# Design review of a minibinder for an ArsR family regulator

The target was a bacterial transcriptional regulator of the ArsR family. Its binding site lay mostly on helices, with a small contribution from a strand and a loop, and mixed hydrophobic with charged side chains.

Target sequence: MARPSTTADAFHAIAEPRRRQILGLLATAELPVNDLVTALDIPQPQVSKHLRVLREVGLVAVRGAGQQRLYRLSPAKLKPVHDWVKGFERFWAESFDRLGEYLADLQAGQPGADTPPHKTEGESE

Starting binder, with 63 residues in three helices: SRRRARAFHEVYVRMYETTPGTEEERFVLLLNFLNGLEGLERGDDEAFERAARRLFDAYRRAQ

Here is the predicted structure of the unmutated complex.
Amino acid sequence: MARPSTTADAFHAIAEPRRRQILGLLATAELPVNDLVTALDIPQPQVSKHLRVLREVGLVAVRGAGQQRLYRLSPAKLKPVHDWVKGFERFWAESFDRLGEYLADLQAGQPGADTPPHKTEGESE
Amino acid sequence: SRRRARAFHEVYVRMYETTPGTEEERFVLLLNFLNGLEGLERGDDEAFERAARRLFDAYRRAQ
């Protein structure tokens, strides 16, 4: 790639849920492409495309291990995403205990205690 | 809803900042938070609940 990656590039890379799934798998082990294909249950060309995007932004690295290439997590680029997410803290600080109570209720009552209706296309802000 | 997203965000931030583990462990917290936010945005309660459980489990493992 001709230009350096940025925080926005990393943010766009992790907006795709399958790429987040890959990153979650790599957080626990170095894996070859075939293991990722099996875990995601999608074709290898799609996995390879996702890995290329993640490598280009510096979230994933690859090394040789005999006849295989092993992919591993390179997490330094995600801290800026966390820092951006943290910036909402001052608007929401007093709700911490409430989310803890909500999560406890979900665990106690079994998943699927219900819920609000969907709102397509909520306003972005 | 916005109320649930706000609350989920605040728990995530505290978990991230109090996790003593590796960068990889904190990374898993961030990923599960993002998965849960996506579930909330789509109104997919099962996806949100699964992500929230994984967030909590990852936090406990990193203690």

All structures and effects on binding came from a computer model, and none was measured. Each mutant was built on the current lead and compared with it. The first lead was the starting binder, which the model could not place reliably on the target. Residues belong to the binder unless identified as the target's.

## Phenylalanine 8 to glutamine

Phe8, in the first helix, had no assignable target partner. With glutamine there, the model judged binding less likely. Placement remained uncertain, so contacts could not explain the cost of losing the ring.

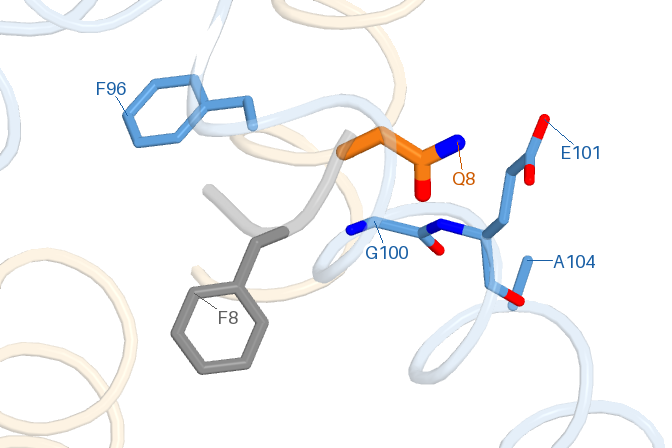
Phenylalanine 8 to glutamine, with the old side chain gray, the new one orange and target Phe96, Gly100, Glu101 and Ala104 blue. Each close-up shows one of several predicted models, with close polar atoms joined by dashes; a bond that most other predictions lack is treated as absent in the text.

## Glutamate 10 to aspartate

Glu10, also in the first helix, had no established contacts. Shortening it left the predicted chance of binding about the same, and the lead stood. Asp10 kept the negative charge and found no consistent partner.

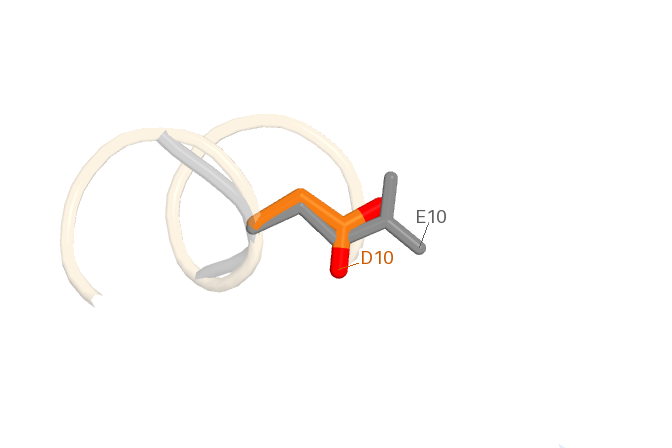
Glutamate 10 to aspartate, with no target residue near enough to draw.

## Arginine 4 to leucine and arginine 14 to alanine

Neither of these first-helix arginines had a known partner. The double mutant was less likely to bind, by the model. It lacked two positive charges and still had no dependable orientation, leaving the cause unresolved.

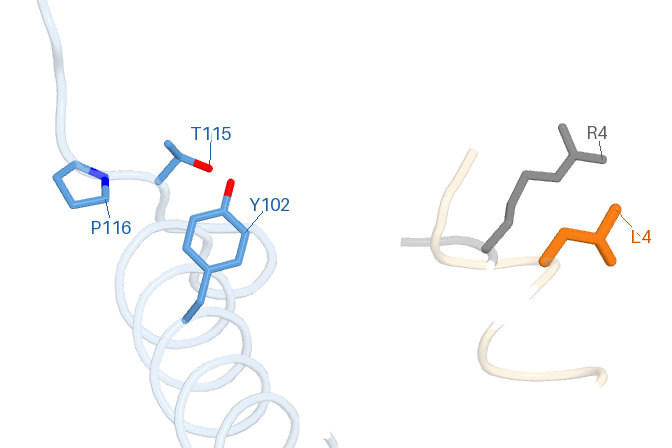
Arginine 4 to leucine, with target Tyr102, Thr115 and Pro116.

## Phenylalanine 33 to aspartate and arginine 53 to valine

Phe33 sat in the second helix and Arg53 in the third, their contacts undefined. Replacing both lowered the modelled likelihood of binding. No clear interface emerged. Exchanging a hydrophobic ring for a charge may have harmed packing, but neither mutation was tested alone.

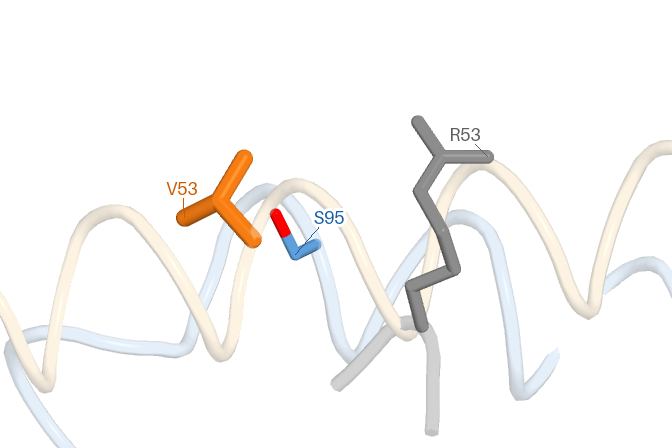
Arginine 53 to valine, with target Ser95.

## Phenylalanine 27 to tyrosine and phenylalanine 48 to isoleucine

No contacts could be assigned to Phe27 in the second helix or Phe48 in the third. The model rated this mutant less likely to bind. Without a trustworthy complex, neither the added hydroxyl nor the lost ring could be blamed.

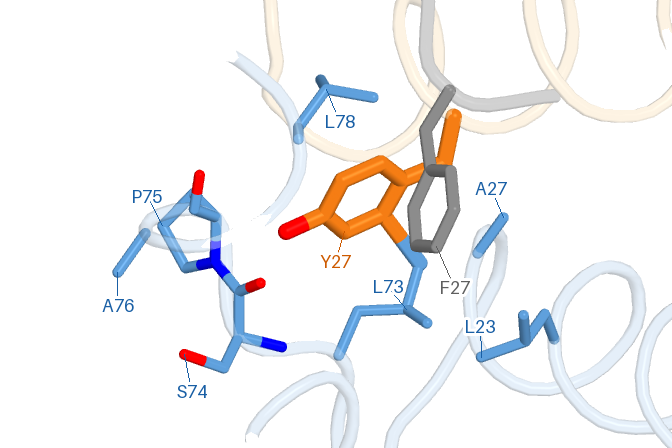
Phenylalanine 27 to tyrosine, with target residues including Leu23, Leu73 and Leu78.

## Tyrosine 16 to aspartate and glutamate 17 to serine

These neighbours lay late in the first helix, their partners undetermined. Binding was predicted to be less likely with the two smaller side chains. The complex stayed ill defined and offered no explanation.

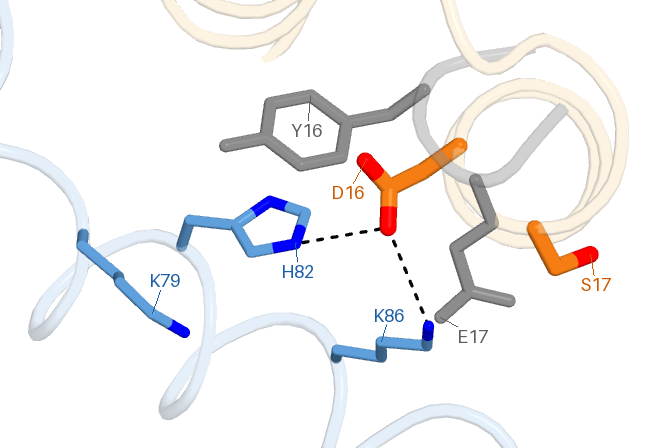
Tyrosine 16 to aspartate and glutamate 17 to serine, with target Lys79, His82 and Lys86.

## Asparagine 35 to aspartate

Asn35, in the second helix, had no assignable partner. The mutant was more likely to bind, by the model, and became the current lead. The binder now took a defined position, with Asp35 forming a salt bridge to target Arg20. Aspartate is nearly the same shape as asparagine, so its negative charge probably supplied the anchor.

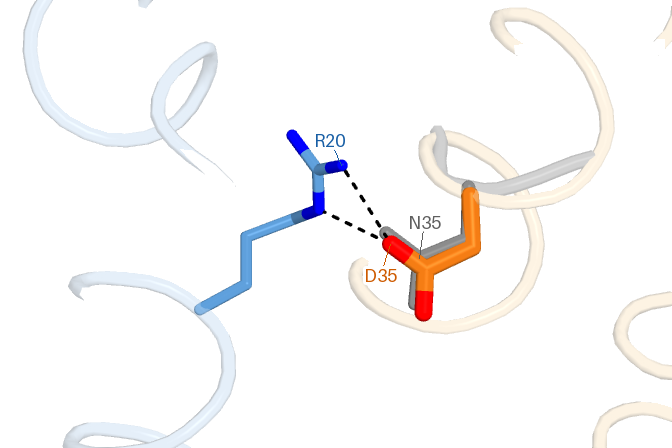
Asparagine 35 to aspartate, with target Arg20.

## Aspartate 35 to proline

Asp35 paired with target Arg20 in the current lead. Proline made binding far less likely in the model, and the binder lost its defined position. Removal of the charge was a likely cause, perhaps compounded by proline's disruption of helical hydrogen bonding.

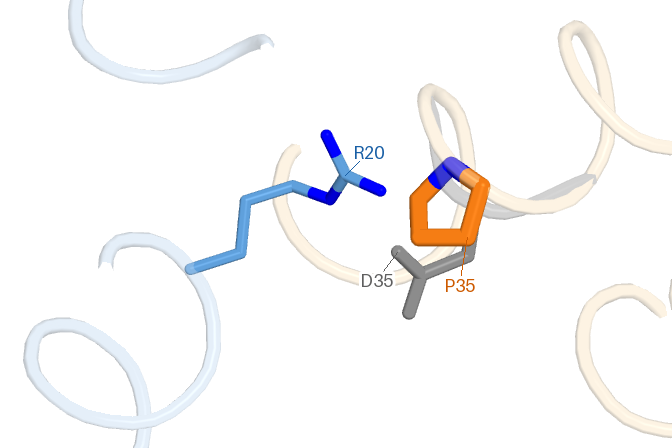
Aspartate 35 to proline, with target Arg20.

## Valine 13 to asparagine

Val13, in the first helix, rested against target Lys86. The computed likelihood of binding fell with asparagine, and placement became uncertain. A polar amide may have suited the hydrocarbon stem of that lysine less well than valine did.

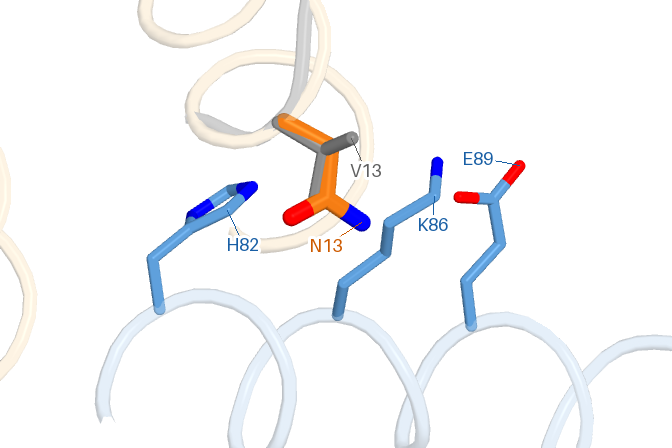
Valine 13 to asparagine, with target His82, Lys86 and Glu89.

## Glutamate 24 to tryptophan and aspartate 35 to valine

In the second helix, Glu24 lay against target Leu73 and Asp35 bridged to target Arg20. The model found this mutant far less likely to bind and could not orient it reliably. Losing the salt bridge was a plausible cause, as with proline, although the bulky tryptophan could also have contributed.

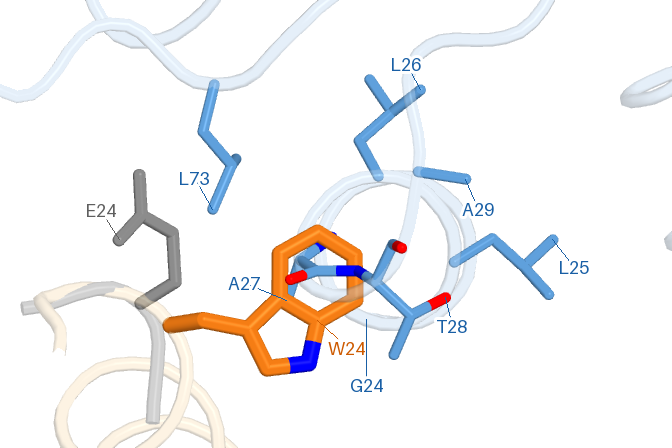
Glutamate 24 to tryptophan, with target residues including Gly24, Ala27 and Leu73.

## Tyrosine 16 to leucine and glutamate 17 to glutamine

Tyr16 touched target His82, while Glu17 lay along target Lys86 and formed a salt bridge with it. Together, the mutations sharply reduced the predicted chance of binding. No reliable interface remained. The lost aromatic contact, the lost charge pair or both may have been responsible.

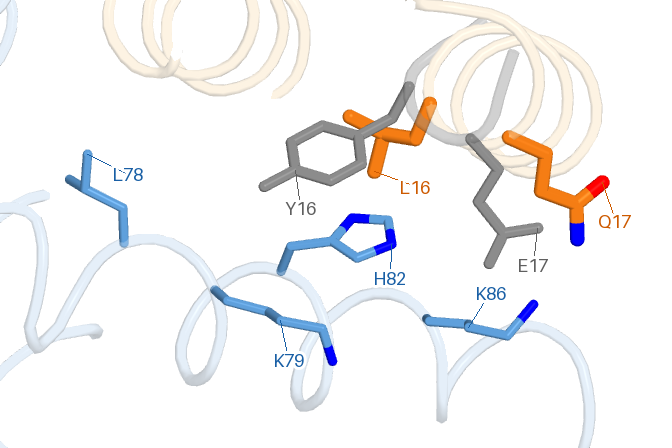
Tyrosine 16 to leucine and glutamate 17 to glutamine, with target Leu78, Lys79, His82 and Lys86.

## Leucine 31 to isoleucine

Leu31, in the second helix, nestled against target Arg20 and Leu23. By the model, its isomer left the design less likely to bind, and the new contacts were unclear. Isoleucine branches closer to the backbone, which may have spoiled the fit despite its similar hydrophobicity.

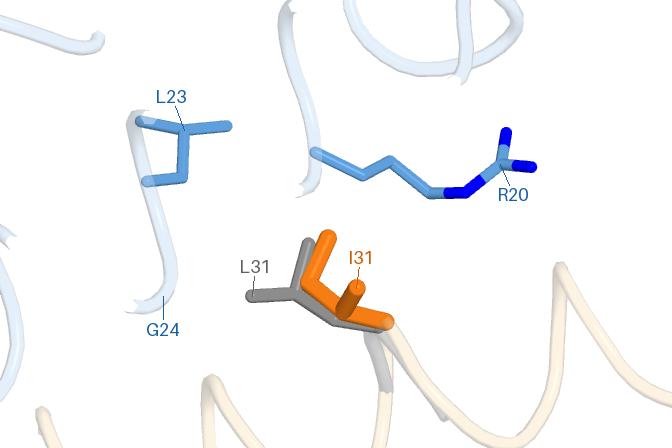
Leucine 31 to isoleucine, with target Arg20, Leu23 and Gly24.

## Asparagine 32 to arginine and glutamate 41 to alanine

Neither second-helix residue touched the target consistently. The double mutant was far more likely to bind, by the model, and became the current lead, retaining Asp35.

Arg32 only grazed target Arg20, while Ala41 met target Gly100. The binder shifted, bringing Phe27 against target Ile14. His9 lost contact with target Val85 and Phe88, and Tyr12 with target Val85. Arginine and alanine both favor helices, and the small alanine may have allowed a closer approach, but their contributions could not be separated.

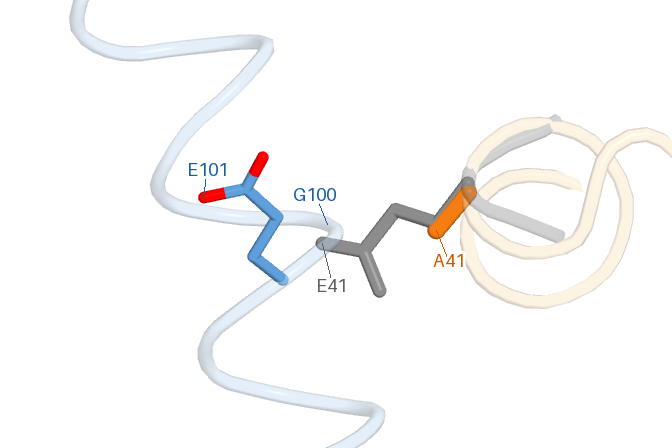
Glutamate 41 to alanine, with target Gly100 and Glu101.

## Leucine 31 to valine

Leu31 still contacted target Arg20 and Leu23. With valine, the modelled chance of binding dropped steeply and the binder had no dependable placement. Valine shares isoleucine's early branching and is smaller, so both results suggested a need for leucine's shape and reach, or its greater preference for a helix.

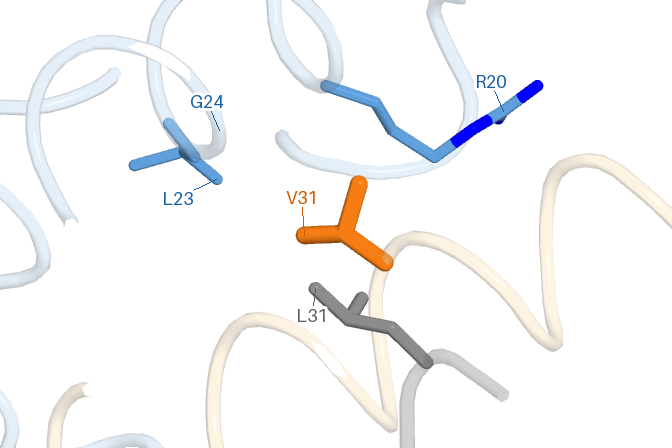
Leucine 31 to valine, with target Arg20, Leu23 and Gly24.

## Phenylalanine 27 to threonine

Phe27 lay against the target's hydrophobic Ile14, Leu23 and Leu78. The model considered the threonine mutant less likely to bind. Thr27 touched target Leu73 and Leu78 in a shifted complex, where His9 reached target Phe88, Glu23 reached target Pro75 and Leu30 left target Val85. The small polar side chain probably covered the hydrophobic patch less well than the ring.

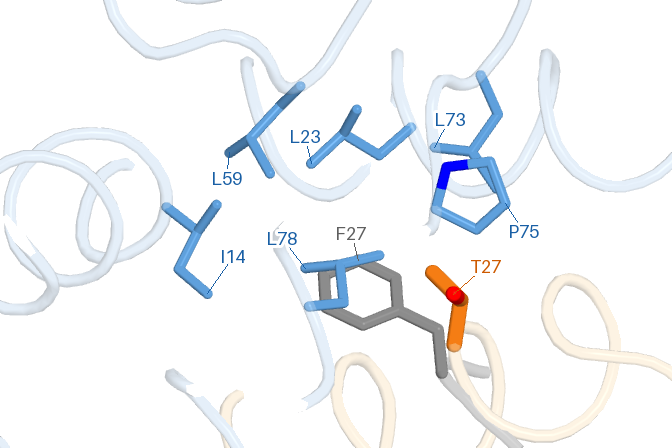
Phenylalanine 27 to threonine, with target residues including Ile14, Leu23, Leu73 and Leu78.

## Glutamate 10 to arginine

Glu10 had no persistent partner in the current lead. Reversing its charge made binding more likely in the model, and the mutation was carried forward. Arg10 had no persistent partner either, so contacts did not explain the gain. A longer-range electrostatic effect would fit both this result and the neutral one for aspartate on the starting binder.

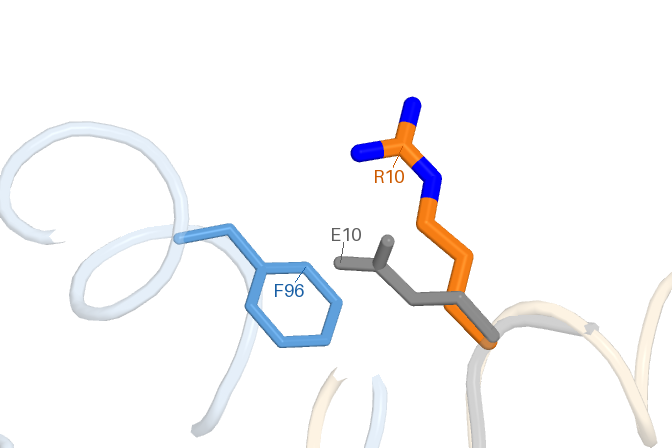
Glutamate 10 to arginine, with target Phe96.

## Leucine 34 to phenylalanine

Leu34, in the second helix, touched target Phe11, Ile14 and Arg20. The mutant was about as likely to bind as the current lead, by the model, and was not kept. Phe34 retained those partners and added target Ala15 and Val85, while Leu30 exchanged target Val85 for target His82. The larger ring may simply have redistributed the packing.

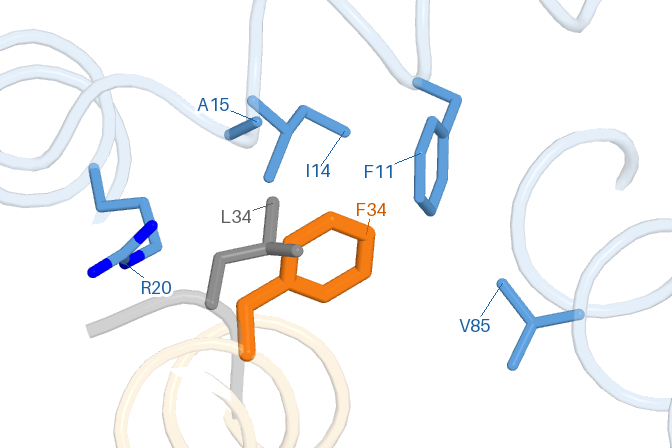
Leucine 34 to phenylalanine, with target Phe11, Ile14, Ala15, Arg20 and Val85.

## The best design and what the predictions favored

The best design carried glutamate 10 to arginine, asparagine 32 to arginine, asparagine 35 to aspartate and glutamate 41 to alanine. The model placed it confidently and rated it far more likely to bind than the starting binder.

Final sequence: SRRRARAFHRVYVRMYETTPGTEEERFVLLLRFLDGLEGLARGDDEAFERAARRLFDAYRRAQ

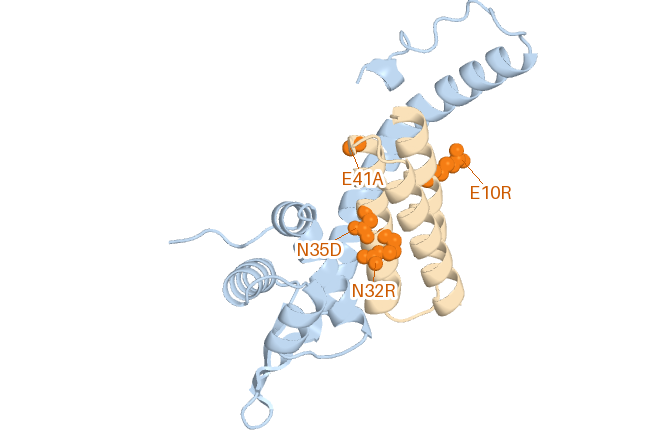
The final complex, with the target pale blue, the binder pale orange and side chains that differ from the start as orange spheres.

The predictions favored a second helix with a hydrophobic face next to acidic residues. Phe27, Leu30, Leu31, Phe33 and Leu34 together covered target Phe11, Ile14, Leu23, Leu78, Val81 and Val85, while Asp35 and Glu38 formed salt bridges with target Arg20. Single mutations supported aspartate at 35, leucine at 31 and a large hydrophobic side chain at 27. Position 34 accepted leucine or phenylalanine.

On the first helix, Tyr12 and Tyr16 met target His82, the former with a hydrogen bond, and nonpolar Val13 and acidic Glu17 engaged target Lys86. His9 hydrogen-bonded to the backbone of target Val85, and Arg6 lay against target Trp92 and Phe96, though neither binder position was varied. The model also preferred arginine at 10 and the pairing of Arg32 with Ala41, all outside the main contacts of the final interface.

The predictions argued against removing the charge at 35, branching near the backbone at 31, placing small polar residues at 13 or 27, and replacing Tyr16 and Glu17 together.